# Side-chain substitutions in a nanobody designed against CcmE

A phenylalanine on a strand of the cytochrome c maturation protein CcmE is the most distinctive residue of the site examined here. Around it lie a tyrosine and loops rich in small and polar residues. The binder is a 115-residue nanobody, numbered sequentially rather than by an antibody scheme. All structures and changes in binding come from computation, not from experiment.

Target sequence: MSSNKKVQVKGEWIKEKESTFDVSKSQFTFYMKDDNDQEVKVVYDGAKPNNFEIADAIVIKGRYQDGYFHANEILTKCPSKYEGTSETVKKTL

Starting nanobody: EVQLVESGGGLVQAGESLRLSCAASGSISRYEVVGWYRQPPGKQREGVAAILNDGTLAYAESVKGRFAISKANAKNTVYLQMNSLRPEDTAVYYCKVSRGFEKYWGQGTQVTVSS

This is the structural model for those sequences.
């Protein structure tokens, strides 16, 4: 854990690993693999994004903590607009 | 910024029901988590029930099967139906909406359950 700097991490959701919502903390926990194939545990202050399961990639914004990444924003990227009834919006922070 | 006002609290006997309402000053549909928390006397605030942005309902184990959360987006209102109330449900109940670091709380409504 080198710093409390806000950073962006791009990668892919690891669907095979557990993801959970904790009502007491209002937090969504999941795992992703970053662009360097490193597994990152993510704790997000919100719910699973609506188009999370169809996204090709995700970008999270937040800070590294001891043993996890604390995210305040998740952006999802879709390979094309068709993939569902939802719109995936890329937003670089 | 949204403002939240809770109502519907009161004094009831164990086994009775209450329905709480939370009126929001603006749209609640943009928030990823909309829910209820409570603070029992002398204890820290704890989460009770939430509606997630995909419509999933989440409940604390201690209230599962007894409490039901719902909302009416057109009315900007969140509800908590509390059935089979117990003395340990005595608390100030707070409405909360959140998305990321953005969080807004109501002022709270007192629920007292006598045995």
């Amino acid at each position: 854990m080198s710093s409390n700097k806000k950073v962006q991490v791009k990668g892919e959701w690891i669907k095979e690993k557990e993801s959970t919502f904790d009502v007491s903390k209002s937090q969504f926990t999941f795992y992703m693999k970053d662009d360097n194939d490193q597994e990152v545990k993510v704790v997000y202050d919100g719910a699973k994004p609506n188009n999370f399961e169809i996204a090709d990639a995700i970008v999270i914004k937040g800070r590294y903590q001891d043993g996890y990444f604390h995210a305040n924003e998740i952006l999802t990227k879709c390979p094309s607009k068709y993939e569902g009834t939802s719109e995936t919006v890329k937003k670089t922070l | 910024e949204v403002q939240l006002v809770e109502s519907g609290g009161g004094l009831v006997q164990a086994g009775e029901s209450l329905r709480l309402s939370c009126a929001a000053s603006g749209s609640i549909s943009r928030y990823e988590v909309v829910g209820w928390y409570r603070q029992p006397p002398g204890k820290q605030r704890e989460g009770v029930a939430a509606i997630l942005n995909d419509g999933t309902l989440a409940y604390a184990e201690s209230v599962k099967g007894r409490f039901a959360i719902s909302k009416a987006n057109a009315k900007n209102t969140v509800y908590l139906q509390m059935n089979s109330l117990r003395p340990e449900d005595t608390a100030v109940y707070y409405c909360k909406v959140s998305r990321g670091f953005e969080k807004y709380w109501g002022q709270g409504t007192q629920v007292t359950v006598s045995s």

Initially, binder residues V33, L52 and A58 gather around the target's F21. The binder's E32 and Y37 hydrogen-bond to target Y44 and S26, respectively, while its CDR3 loop meets target D45 and N72. Each candidate carries one substitution in the working design, the best binder up to that point, and is compared with it.

## 1. F101S

In the F101S variant, predicted recognition of the target is greatly improved over the starting design. The CDR3 phenylalanine only rests against target N72, whereas serine keeps that contact and adds a backbone-to-backbone hydrogen bond with it. The smaller side chain may let the main chains approach each other. F101S enters the working design.

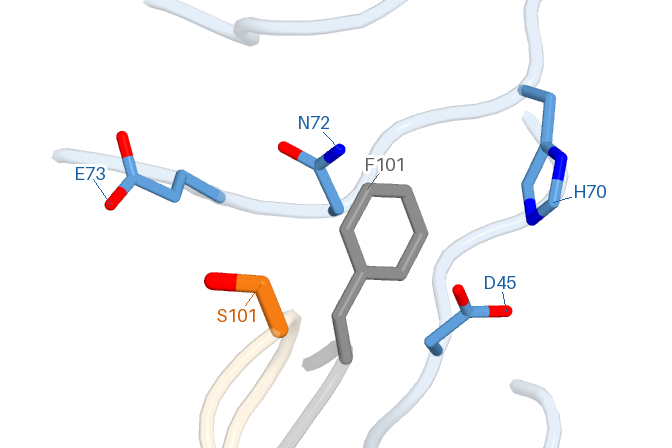
F101S beside target D45, H70, N72 and E73, with the old side chain gray, the new one orange and target residues blue. Only one of the repeated predictions is pictured each time, with dashes for its possible hydrogen bonds; the text goes by what most predictions agree on, which may be fewer bonds.

## 2. E32W

The binder with E32W is predicted to be a far weaker hit than the working design. In CDR1, the glutamate lies against target Y44 and A47, hydrogen-bonding to the tyrosine and to the alanine's backbone. Tryptophan yields no reliable placement of the binder, plausibly because its bulky ring cannot replace a carboxylate as a hydrogen-bond acceptor.

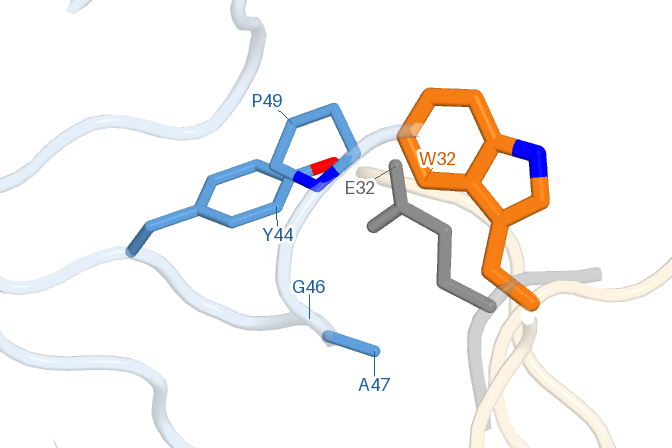
E32W with target Y44, G46, A47 and P49.

## 3. L52M

Per the model, L52M probably lowers affinity sharply. Methionine meets target F21 and A47 just as the CDR2 leucine does, but the salt bridge between binder K103 and target D45 disappears. The more flexible, unbranched chain may seat the binder differently, although the local contacts do not show how.

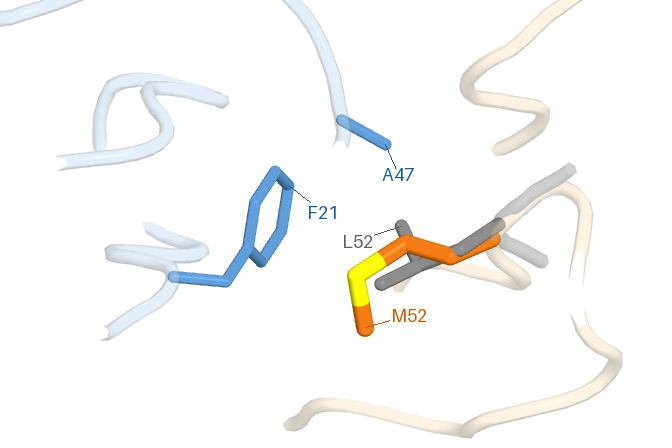
L52M next to target F21 and A47.

## 4. G100A

The G100A variant is expected to bind much worse. This CDR3 glycine forms a main-chain hydrogen bond with target D45, whereas alanine merely grazes target Y44, D45 and N72. Binder S101 also loses its hold on N72, and binder K103 its salt bridge. Even a methyl group seems enough to disturb the loop.

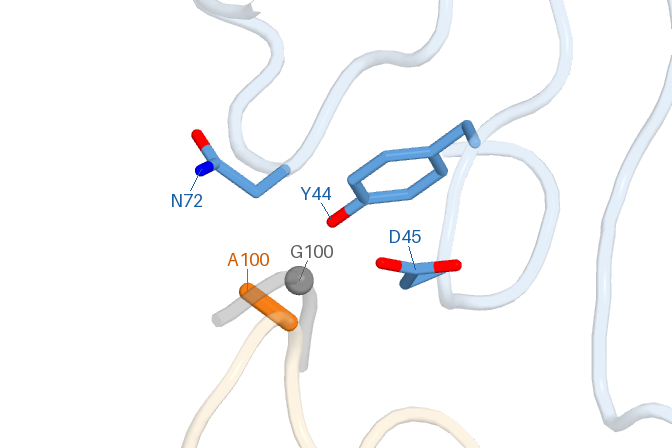
G100A with target Y44, D45 and N72.

## 5. R99K

With R99K, the modelled binder grips the target better. Arginine and lysine at this CDR3 position are both positively charged, and both make only marginal contact with target Y44 and D45, so the contacts leave the gain unexplained. The working design now carries R99K/F101S.

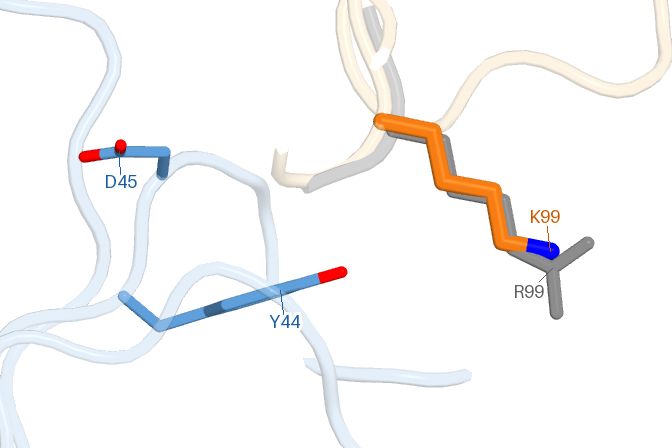
R99K near target Y44 and D45.

## 6. K96R

Computed recognition of the target improves with K96R. The lysine at the base of CDR3 scarcely reaches target S26, but arginine hydrogen-bonds to it. The longer reach and additional donors of the guanidinium group probably suit the serine. The working design becomes K96R/R99K/F101S.

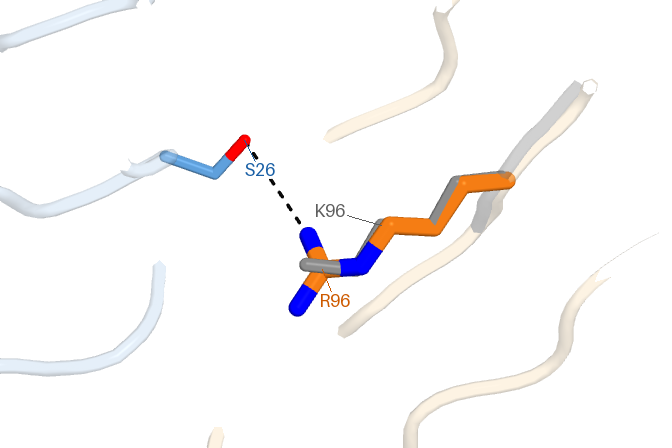
K96R and the target's S26.

## 7. L52F

L52F gives a much weaker predicted hit. Leucine sits against target F21 and A47, while the phenylalanine variant cannot be placed on the target with confidence. An aromatic neighbour might seem to suit F21, but a rigid, flat ring is probably the wrong shape for this space.

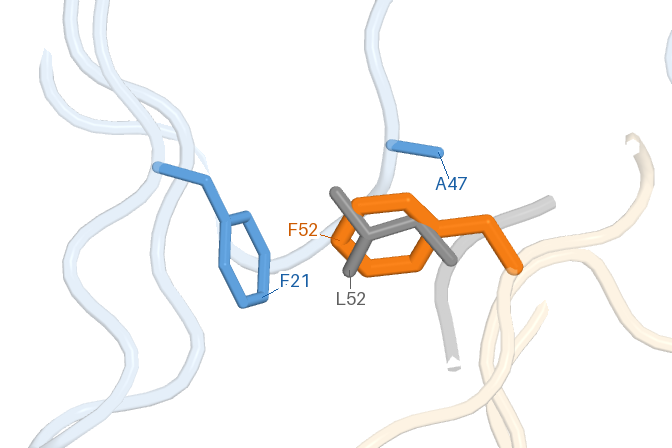
L52F alongside target F21 and A47.

## 8. L52S

According to the model, L52S probably causes a large drop in affinity. The leucine's contact with target F21 and A47 gives way to a complex with no dependable geometry. A short, polar serine presumably cannot cover this nonpolar patch, so reducing bulk is no remedy.

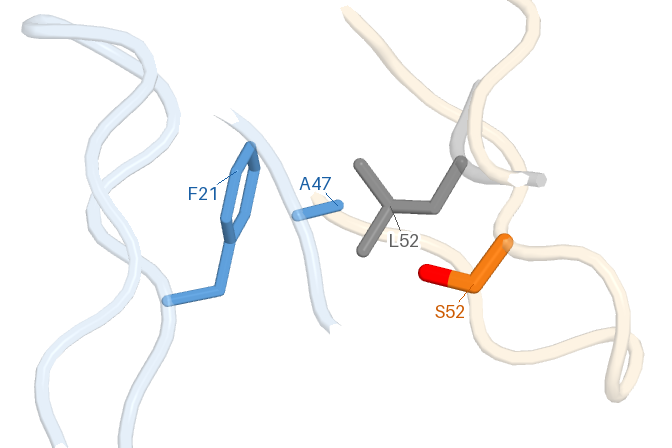
L52S with target F21 and A47.

## 9. L52W

The L52W variant is predicted to bind far worse. Where leucine fits against target F21 and A47, tryptophan leaves the binding arrangement unresolved. Taken with the methionine and phenylalanine results, this suggests that hydrophobicity alone does not satisfy the position.

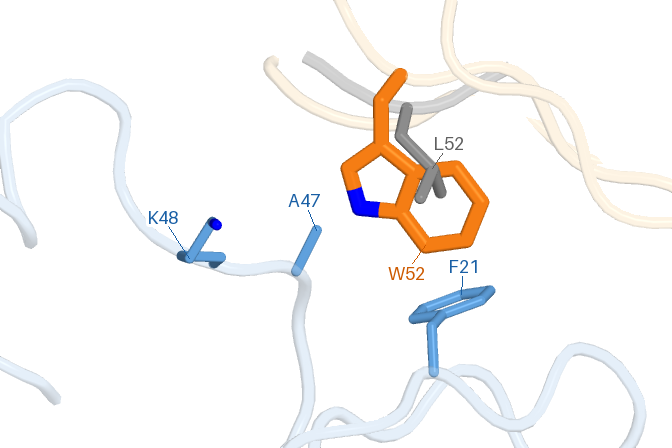
The L52W variant laid onto the earlier design's pose, with target F21, A47 and K48.

## 10. N53W

With N53W, the predicted grip on the target is weaker. The CDR2 asparagine hydrogen-bonds to the backbone of target K48 and to target N50, which it also lies against. Tryptophan retains the K48 bond and contacts target P49 and N50, but gives up the hydrogen bond to N50. The added surface apparently does not repay that polar pairing.

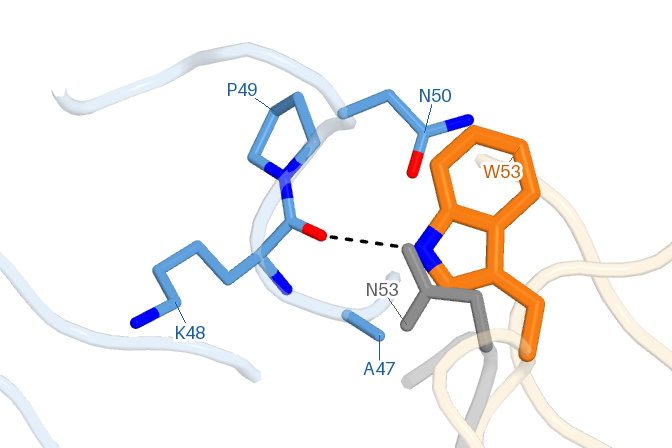
N53W beside target A47, K48, P49 and N50.

## 11. D54L

In the D54L variant, modelled recognition is poorer than in the working design. The CDR2 aspartate only brushes target N50, and leucine makes fuller contact with it. However, binder N53 no longer packs against N50, nor binder E32 against target A47. The new contact seems to come at the expense of existing ones.

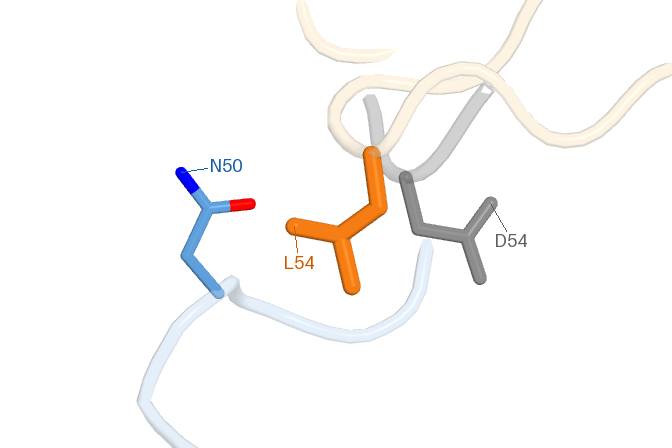
D54L and the target's N50.

## 12. N53K

The binder with N53K is a far weaker hit in the prediction. Lysine loses the asparagine's hydrogen bonds to target K48 and N50 and stays only faintly in contact with N50, while binder K103 stops packing against target D45. A compact amide, able both to donate and to accept hydrogen bonds, appears to suit this loop better than a long cation.

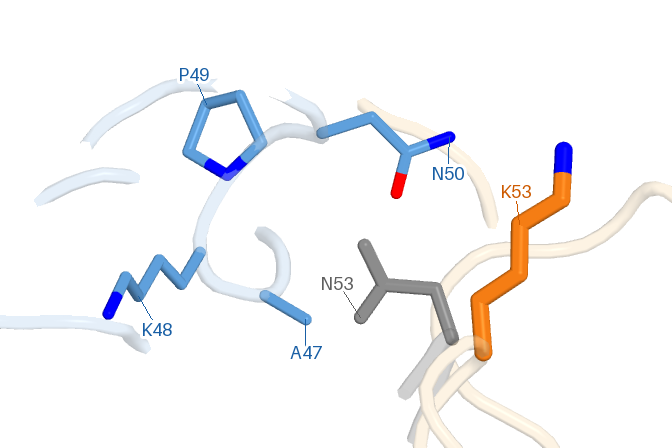
N53K with target A47, K48, P49 and N50.

## 13. V33P

The model indicates that V33P probably reduces affinity severely. The CDR1 valine nestles against target F21 and G46, but no credible bound position emerges with proline. Its ring restricts the backbone and removes an amide hydrogen, which may distort this stretch, including the adjacent binder E32.

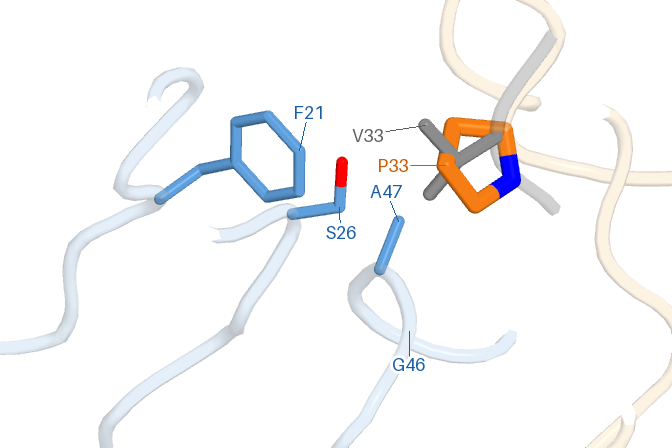
The V33P variant laid onto the earlier design's pose, with target F21, S26, G46 and A47.

## 14. K99G

The K99G variant probably binds worse, by prediction. Glycine, like lysine, is barely in contact with target Y44 and D45, yet packing is lost between binder E32 and target A47, and between binder N53 and target N50. The effect looks indirect, perhaps arising from a more flexible CDR3.

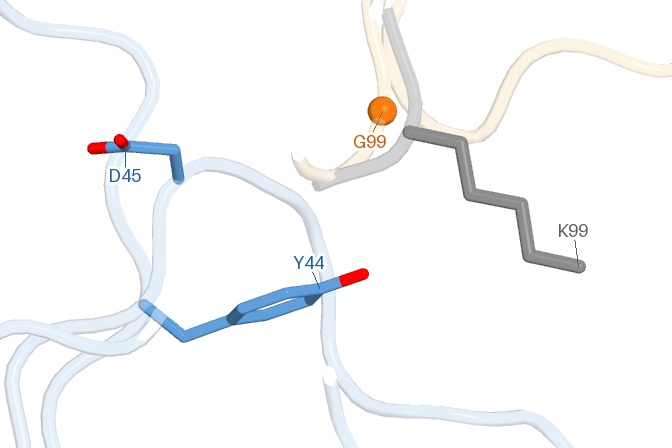
K99G near target Y44 and D45.

## 15. G100H

With G100H, the binder is computed to grip the target much less well. The glycine backbone in the working design hydrogen-bonds to target Y44 and to the main chain of target D45. Histidine bonds to Y44 and touches target E73, but forfeits the D45 link. Binder E32 also loses its contacts with target A47, and binder Y37 its bond to the backbone of target K25, suggesting that the side chain shifts the wider interface.

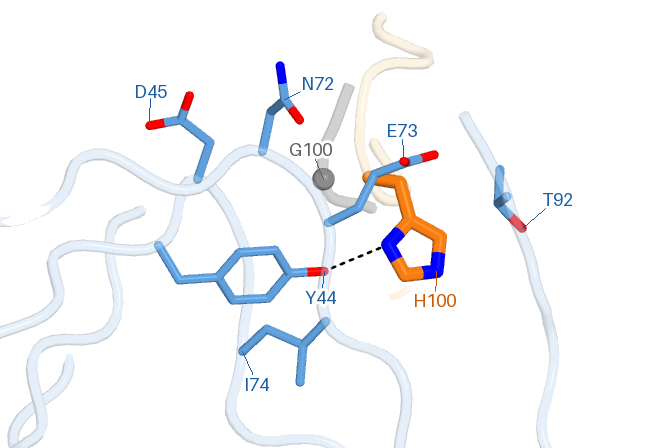
G100H among target Y44, D45, N72, E73, I74 and T92.

## 16. G100S

Predicted recognition is far poorer in the G100S variant. Serine exchanges the glycine's bonds to target Y44 and D45 for one to the backbone of target N72. Binder V33 gains contact with target A47, but binder E32 and Y37 suffer the same losses as with histidine. Since alanine, histidine and serine all break the D45 bond, that pairing probably depends on having no side chain here.

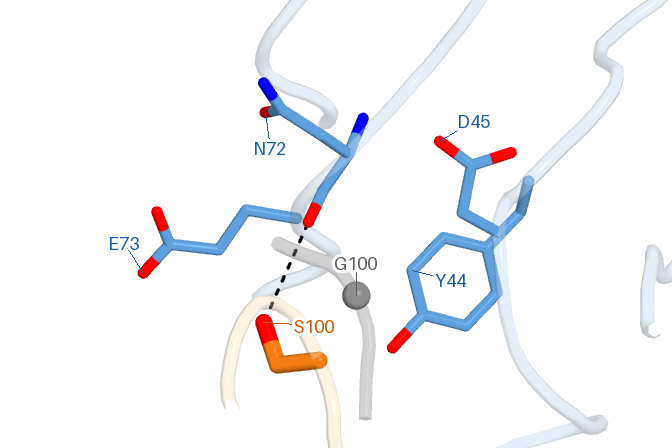
G100S with target Y44, D45, N72 and E73.

## 17. L52I

L52I makes a weaker predicted hit than the working design, though the decline is smaller than for the other replacements of this leucine. Isoleucine preserves contact with target F21 and A47, but the neighbouring binder N53 ceases to pack against target N50. Branching closer to the backbone may nudge CDR2 out of position.

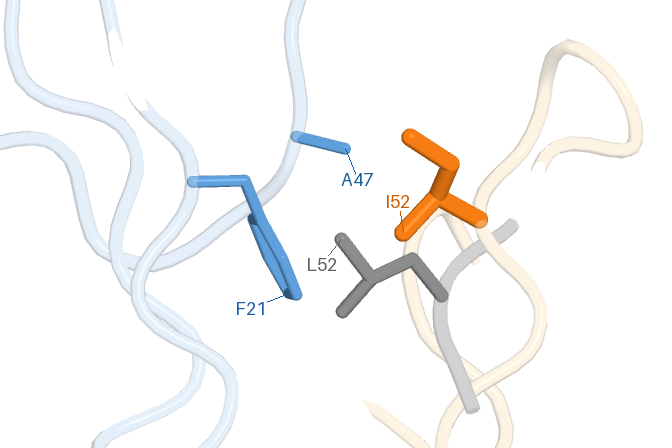
L52I next to target F21 and A47.

## What the target asks of a binder

The best design overall is K96R/R99K/F101S, which is predicted to bind far better than the starting nanobody and has a confidently modelled interface.

Final sequence: EVQLVESGGGLVQAGESLRLSCAASGSISRYEVVGWYRQPPGKQREGVAAILNDGTLAYAESVKGRFAISKANAKNTVYLQMNSLRPEDTAVYYCRVSKGSEKYWGQGTQVTVSS

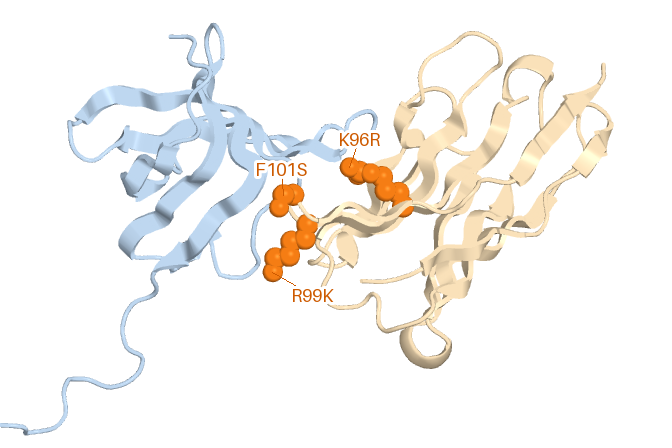
The final complex, with the target pale blue, the binder pale orange and side chains that differ from the start as orange spheres.

Around the target's F21, the predictions favor aliphatic side chains of closely matched shape, namely the binder's V33 and L52. Leucine outperforms aromatic, small polar, unbranched and isomeric alternatives. Along the target stretch from Y44 to N50, they favor the hydrogen bonding of binder E32 and N53, with aspartate rather than leucine at binder position 54.

In CDR3, the predictions favor glycine at 100 and serine at 101, whose backbones pair with target D45 and N72. Arginine is preferred at 96, where it reaches target S26, and lysine at 99, for reasons the contacts do not reveal.

Other binder residues contribute but remain untested: Y37 bonds to target K25 and S26, G47 pairs with the backbone of target S24, A58 meets target F21 and V23, and K103 forms a salt bridge with target D45.

The predictions argue against any side chain at binder position 100, proline at 33, glycine at 99, and large residues in place of the polar ones at 32 and 53. A new contact is of little value here when it displaces an established hydrogen bond.